The target was a DUF503 domain-containing protein from Synergistota: MSRDNVPAPCSGLLFVALEITCSRSMKDRRQVVRSLLDRIRRRWNVSAMDIGPDGSWSEVFLAVSAAASGVSMAEERLHAVYSFLVEEEETGEYAIQYHWREVARYDDISHAKDKQTDTKRNFTDAGKPHQE

The starting design was a 94-residue minibinder: NSPDVVVFKKKLPDGRRRVLGIPESALLSEDKGPKLLKILLPFLDNPREYQEFNELIRTYRNAKDPEVREKIKKQIKETYEKAKEIAKEKGYLQ

A model of the two together, with the target as the first chain:
């Protein structure tokens, strides 16, 4: 009863695979990526990182994360970042190859029970997506 | 920036919600489709189809015969169409 008032934090992670369209060097890659990351960080309260791969002139994997007080807040913020990337894709500097995102609520992390959940028992789509 | 992105959604047993979006034209392409299917098939929880697809692509990777390459294109399309049906049955396809 006494722990019913403890809020559960939520997190979201967005992963976006990009191909830089006209890169001829690591410098060309860095300029496109730095511009995107700076604009994302400026507009939204998120962490945004270029996570590689190392040594490619054209491949970029971006990771963007959001801490939130609710699943909907995390999803909405990450969707906004993804939508920005879709809109900026029209400038022709890169092409989105695919993306994924994941959102989680952490109900009782003080007991470390969230890592012991049996993920193989329930592969059915029990939760309909809330796309709004 | 393809308007033909297909979106798959699922909820994991531990409550995490996952979304995967891939341009459909890229999934059907010879050069990008095999890599993208290797991402999609595990997302759909289809380990048998994933293993069969990996073995098929490995067998053809060294083939230069145009007939073999045409079979690869056909197999990519067939694998994707089967994956879509499985995704619909599981409620993952939007």
């Amino acid at each position: 009863m006494s722990r019913d008032n403890v809020p559960a934090p939520c997190s979201g992670l967005l992963f976006v695979a990009l191909e830089i369209t006209c890169s001829r060097s690591m410098k060309d890659r860095r300029q496109v990526v730095r511009s995107l990351l700076d604009r994302i960080r400026r507009r939204w309260n998120v962490s945004a990182m270029d996570i590689g791969p190392d040594g490619s002139w054209s491949e970029v994997f971006l990771a963007v994360s959001a801490a939130a007080s609710g699943v909907s807040m995390a999803e909405e913020r990450l969707h906004a970042v993804y939508s920005f990337l879709v809109e900026e894709e029209e400038t022709g500097e890169y092409a989105i190859q695919y993306h994924w995102r994941e959102v989680a609520r952490y109900d009782d992390i003080s007991h470390a029970k969230d890592k012991q959940t049996d993920t193989k028992r329930n592969f059915t789509d029990a939760g309909k997506p809330h796309q709004e | 920036n393809s308007p033909d992105v297909v979106v798959f959604k699922k909820k994991l047993p531990d409550g995490r919600r996952r979304v995967l979006g891939i341009p459909e034209s890229a999934l059907l392409s010879e050069d990008k489709g095999p890599k993208l299917l290797k991402i999609l098939l595990p997302f759909l929880d289809n380990p048998r189809e994933y293993q069969e697809f990996n073995e098929l692509i490995r067998t053809y990777r060294n083939a230069k015969d145009p007939e073999v390459r045409e079979k690869i294109k056909k197999q990519i399309k067939e694998t994707y169409e089967k994956a879509k049906e499985i995704a619909k049955e599981k409620g993952y396809l939007q």

The site centred on a target strand running from I96 to A104. The binder's second strand lay alongside it, with R17, V19 and G21 making backbone hydrogen bonds to target V103, R101 and H99. Binder R16 and R18 formed salt bridges with target E102, while the binder's second helix reached target Y98, E19 and E59. All structures here were computer models of the two proteins together, and every binding outcome was a prediction drawn from them.

The first variant, A26→L/L36→Q, was predicted to bind far worse than the starting design, and no reliable complex emerged. Binder A26 had made no lasting contact, whereas L36 had rested against target Y98. Replacing that hydrocarbon with a polar amide was the likelier cause.

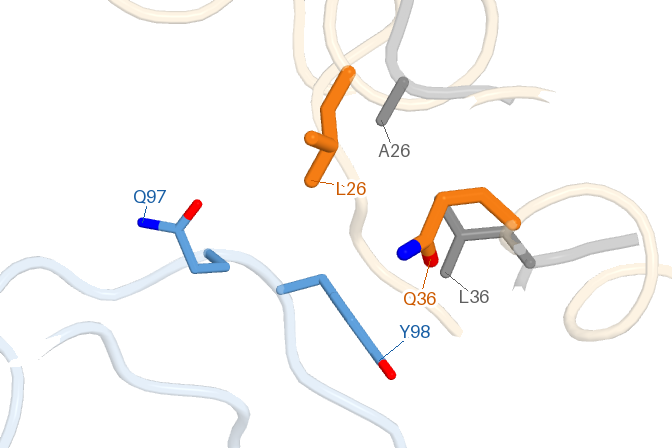
L36→Q and A26→L are shown with target Q97 and Y98, with old side chains in gray, new ones in orange and target residues in blue. In every panel, a dashed line is a polar contact in that particular model; the discussion ignores those that don't recur across predictions.

A26→L/K73→Q outperformed the starting design in silico. The binder settled differently, and the longer leucine in its first helix reached target Q97, while position 73 stayed off the interface. The added packing may have helped, although the swaps were not separated. This variant became the incumbent, the design on which further swaps were made.

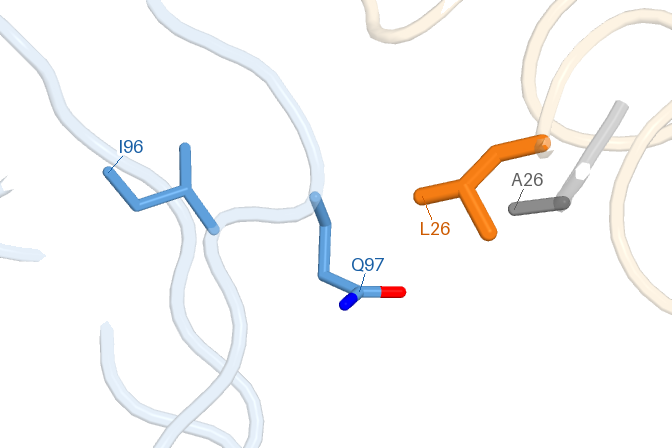
A26→L is shown beside target I96 and Q97.

R16→K/I39→S was expected to reduce affinity sharply and gave no dependable pose. Binder R16 had lain against target E102 and A104, and I39 against Y98. Lysine keeps the charge but lacks arginine's broad hydrogen-bonding group, and serine offers little nonpolar surface, so either swap could have contributed.

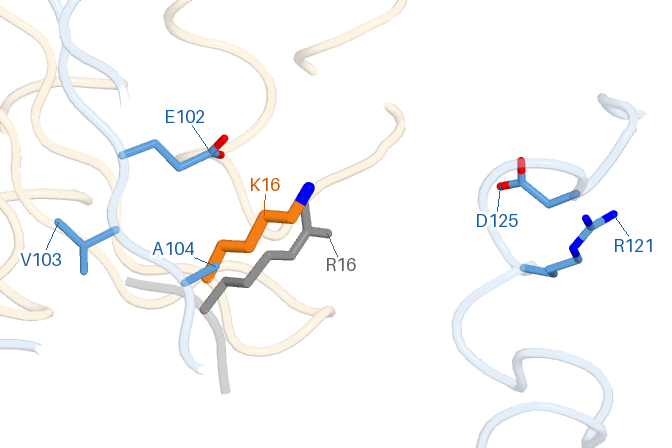
R16→K is shown near target E102, V103 and A104.

With R18→K/L36→Y, the modelled interaction got much weaker. Binder K18 still paired with target E102, and Y36 still touched Y98. However, the binder moved: its R17 gained a salt bridge to target E75, while its K32 lost target E19 and Q97. The bulkier tyrosine may have displaced the second helix.

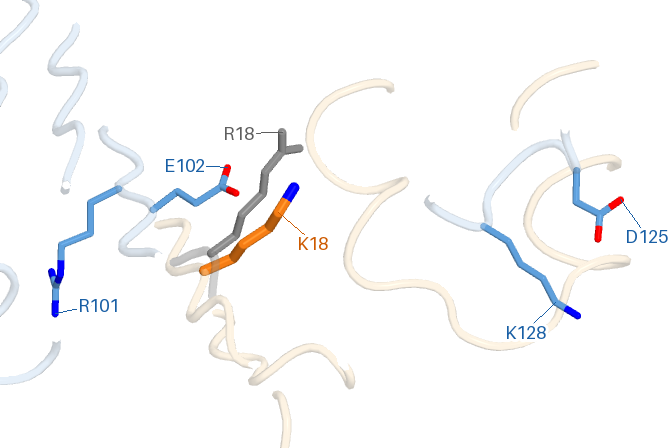
R18→K is shown near target R101 and E102.

R16→K/G21→V was predicted to impair binding severely, leaving the placement uncertain. Besides repeating the lysine swap, it put a branched side chain where binder G21 had bonded to the backbone of target H99. Crowding between the strands was plausible but unproven.

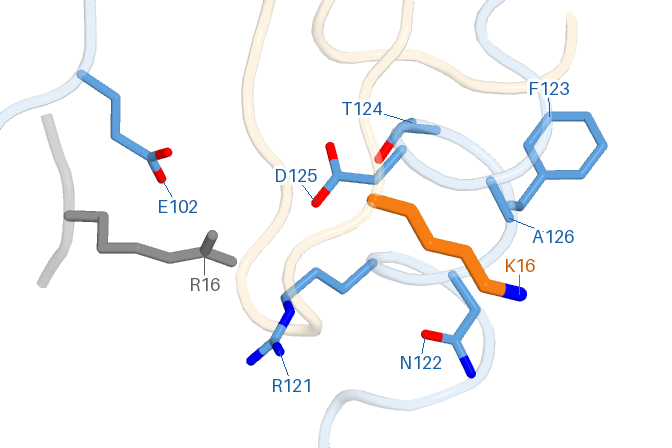
R16→K, laid onto the earlier pose, is shown near target E102, R121 and D125.

K38→Y/Y50→F underperformed the incumbent in silico. Neither helical position held a steady target contact before or after, so the cause was unclear. The binder nevertheless shifted, losing the packing of its R18 on target E102 and the hydrogen bond from its K32 to Q97.

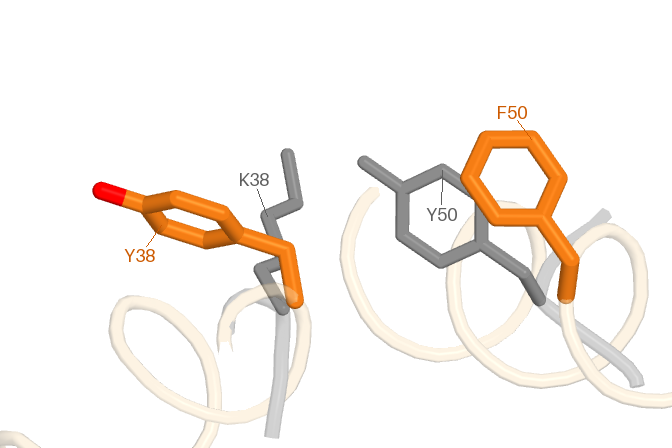
K38→Y and Y50→F are shown with the old binder laid onto the new pose and no target residue close enough to draw.

L12→T/R18→V was expected to enhance affinity. Binder V18 gave up the salt bridge to target E102 but packed against both E102 and W100, and binder K32 lacked its hydrogen bond to Q97. Position 12, in the first strand, stayed clear of the target. The contacts did not establish which swap helped, and both passed into the new incumbent.

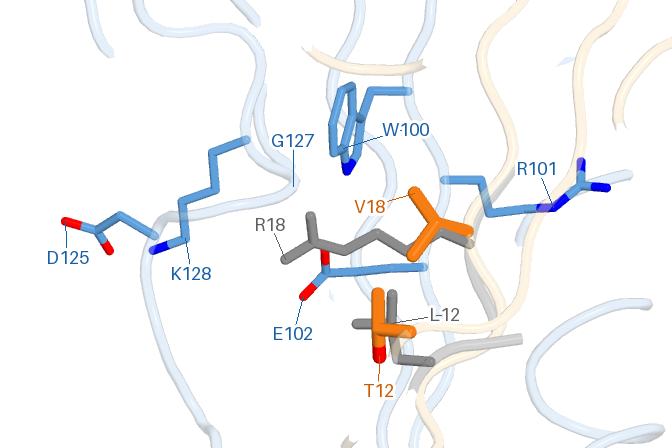
R18→V and L12→T are shown with target W100, R101 and E102.

The single swap L36→K was predicted to bind far worse. Lysine abandoned target Y98 and the binder repositioned, with its R16, I22 and L26 losing their packing on A104, Y98 and Q97, respectively. A new hydrogen bond from binder K35 to Q97 did not compensate. Leucine's fit against the aromatic ring apparently steadied the surrounding interface.

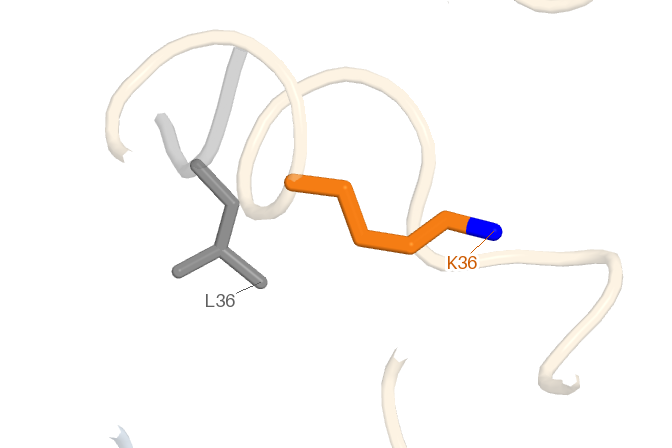
L36→K is shown with the old binder laid onto the new pose and no target residue within drawing range.

L20→Q/K38→L underperformed badly in silico and could not be placed with confidence. Binder L20 had packed against target W100, while K38 had no regular partner. A polar amide probably suited the tryptophan's broad ring less well than leucine did.

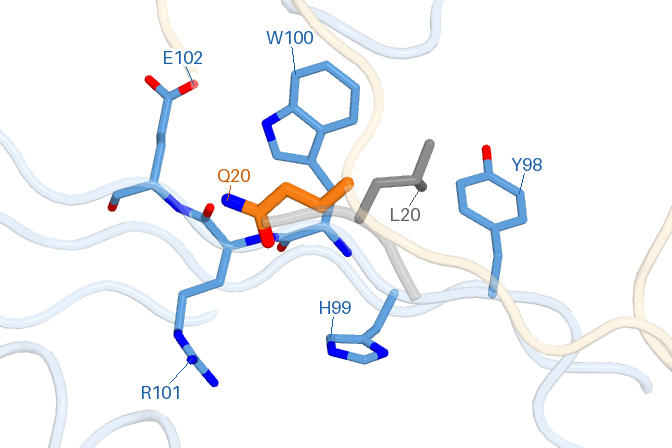
L20→Q, laid onto the earlier pose, is shown near target Y98, H99 and W100.

For V19→Q/F43→M, the modelled interaction got far weaker, with no trustworthy arrangement of the chains. Binder V19 had lain against target R101, and F43 in the second helix had by then come to rest on W100. The variant removed both a strand-favoring valine and an aromatic contact, and either loss could have mattered.

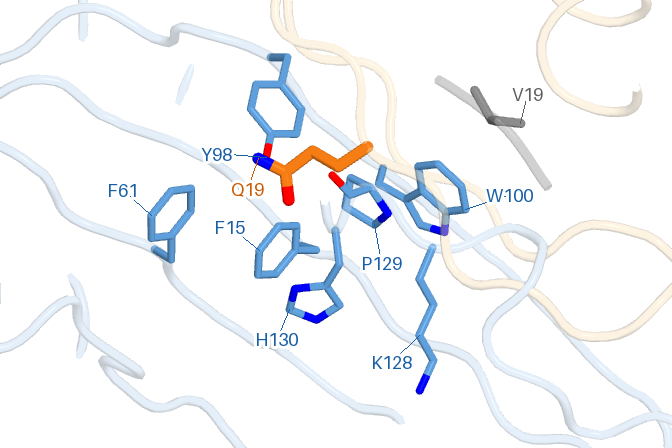
V19→Q, laid onto the earlier pose, is shown with target residues including F61, Y98 and W100.

V18→R was predicted to improve binding. The restored arginine kept valine's packing on target W100 and E102 and recovered the E102 salt bridge, consistent with a long stem that packs and a charged tip that pairs. This variant became the incumbent. It differed from the A26→L/K73→Q design only by L12→T, implying that the threonine helped in a way that direct contacts did not explain.

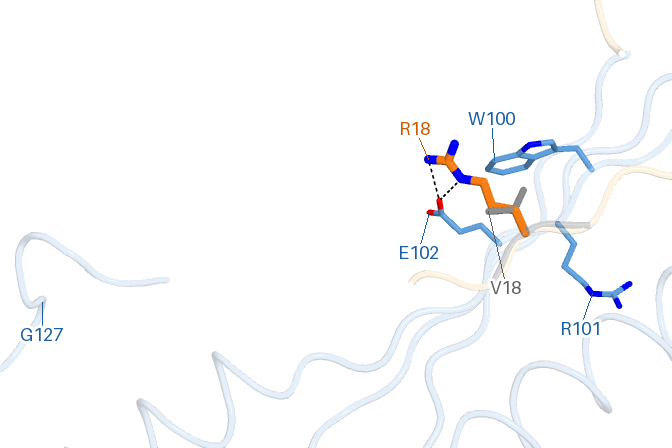
V18→R is shown with target W100, R101 and E102.

L36→Q/P42→K was expected to reduce affinity. Binder Q36 exchanged packing on target Y98 for a hydrogen bond to the backbone of Q97, while position 42 remained out of contact. The polar bond seemed a poor substitute for leucine's packing, although the proline swap could also have contributed.

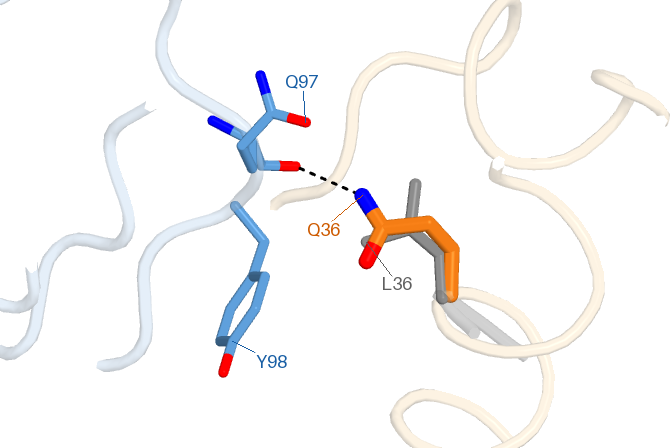
L36→Q is shown beside target Q97 and Y98.

V19→E/E55→S performed about as well as the incumbent in silico and was not kept. The binder's new glutamate retained the backbone bond and packing with target R101, adding a salt bridge to it and a hydrogen bond to H99. Position 55 had no target partner. The cost of drawing charged groups out of water may have offset the new bonds.

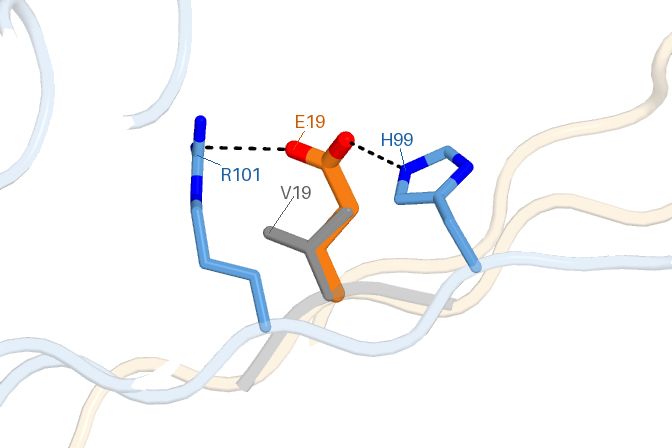
V19→E is shown with target H99 and R101.

V19→E/P42→K likewise left predicted affinity essentially unchanged, and the incumbent stood. The glutamate made the same contacts, and binder K42 made none that lasted. This tolerance suggested that F43→M and L36→Q had been the more damaging members of their earlier pairs.

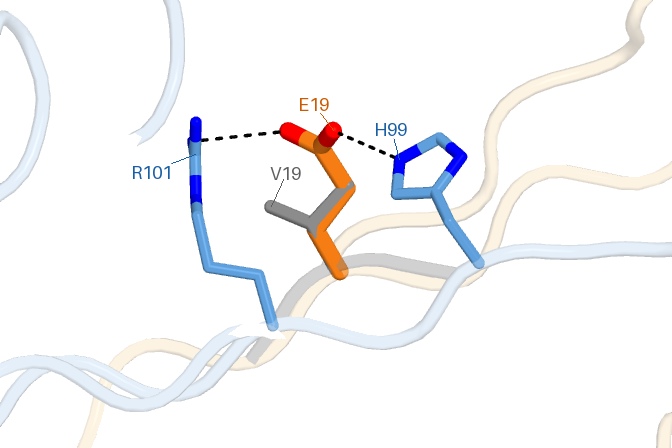
V19→E in this variant is shown beside target H99 and R101.

R16→H/R17→L was predicted to impair binding greatly. Binder H16 still packed on target E102 and A104 and hydrogen-bonded to E102, but it lost the salt bridge and a hydrogen bond that R16 had developed with Y106. Binder L17 kept the backbone bond to V103 but no longer reached V71. Both replacements were probably too short, and histidine is usually uncharged.

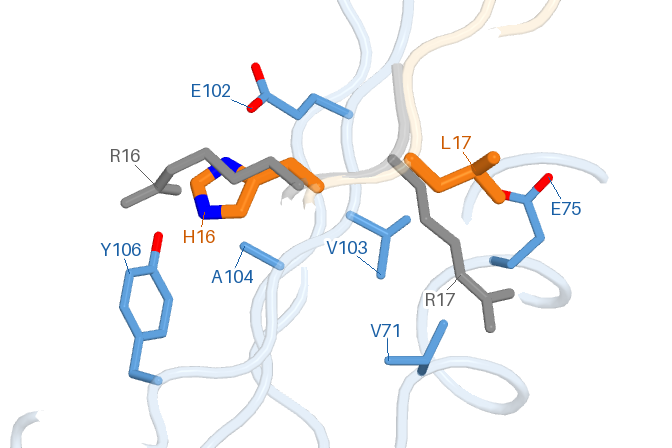
R16→H and R17→L are shown with target V71, E75, E102, A104 and Y106.

R17→Y/I39→E was also predicted to bind much worse. Binder Y17 packed on target E75 instead of V71, and E39 stayed against Y98 while hydrogen-bonding to W100. As the binder shifted, its K35 lost the salt bridge to target E59 and its F43 left W100. A carboxylate among these aromatic rings may have unsettled the helix.

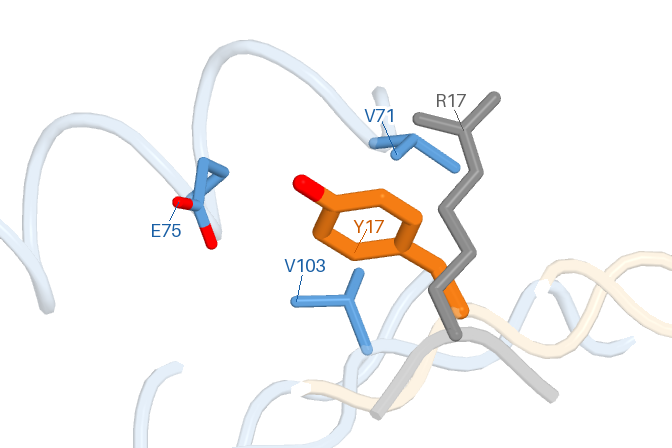
R17→Y is shown with target V71, E75 and V103.

I22→V/F43→Y fell far short of the incumbent in silico. The shorter valine only grazed target Q97 and Y98, and the tyrosine failed to keep phenylalanine's contact with W100. In the altered pose, binder R18 and L20 also came away from W100. Removing a methyl group and adding a hydroxyl together appeared enough to loosen the packing on both rings.

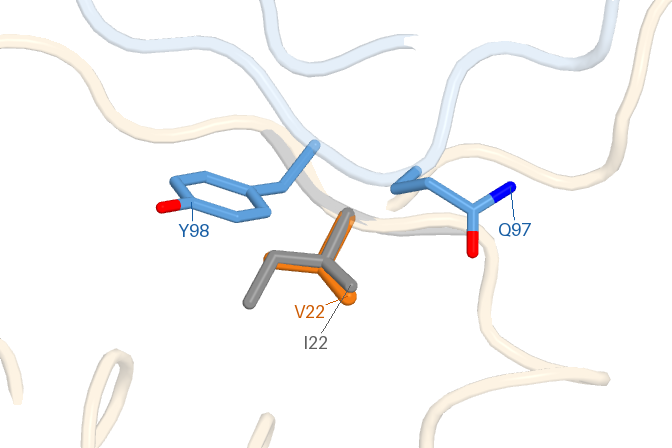
I22→V is shown beside target Q97 and Y98.

I22→Q/K35→S was expected to reduce affinity steeply and yielded no convincing complex. Binder I22 had packed on target Y98, and K35 had paired with E59. The swaps removed a hydrophobic side chain and a complementary charge at once, so their effects could not be separated.

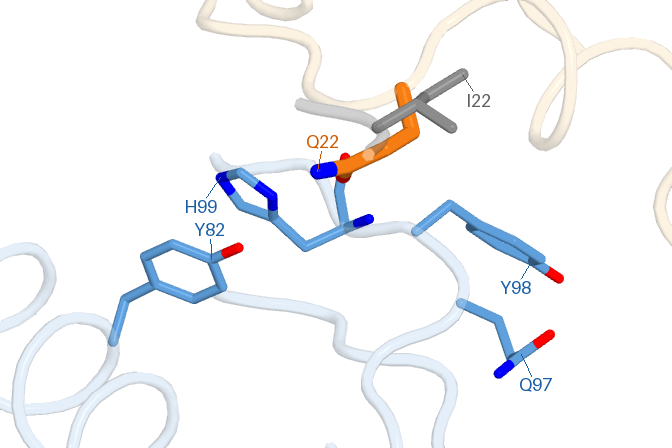
I22→Q is shown near target Y82, Q97, Y98 and H99.

The best design carried L12→T/A26→L/K73→Q and was predicted to bind far better than the starting design, with a confidently modelled interface: NSPDVVVFKKKTPDGRRRVLGIPESLLLSEDKGPKLLKILLPFLDNPREYQEFNELIRTYRNAKDPEVREKIQKQIKETYEKAKEIAKEKGYLQ

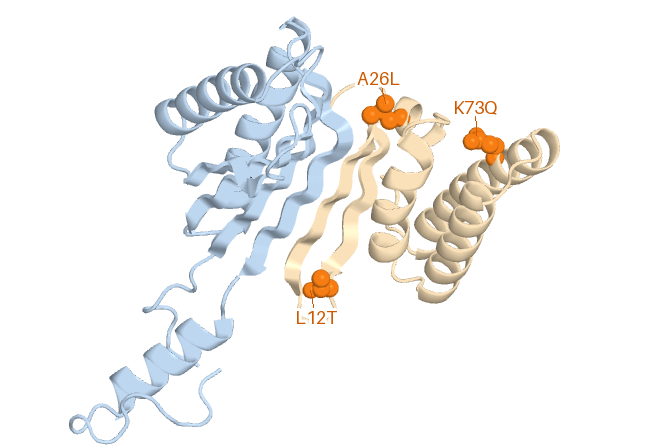
The final complex is shown with the target in pale blue, the binder in pale orange and side chains that differ from the start as orange spheres.

For this target, the predictions favored a binder strand paired through positions 17, 19 and 21 with target V103, R101 and H99. Arginine was preferred at binder positions 16 and 18, facing target E102, and at 17, reaching V71. Position 19 accepted valine or glutamate, while glycine remained the safer choice at 21.

The models also favored closely fitted nonpolar side chains around the target's aromatic rings: binder I22, L36 and I39 against Y98, and L20 and F43 against W100. Binder P23 and L26 covered target Q97, and lysines 32 and 35 paired with target E19 and E59. The predictions argued against polar, charged or resized replacements in the nonpolar cluster, even when they added hydrogen bonds. That evidence was clearest at position 36, since most other swaps were tested only in pairs.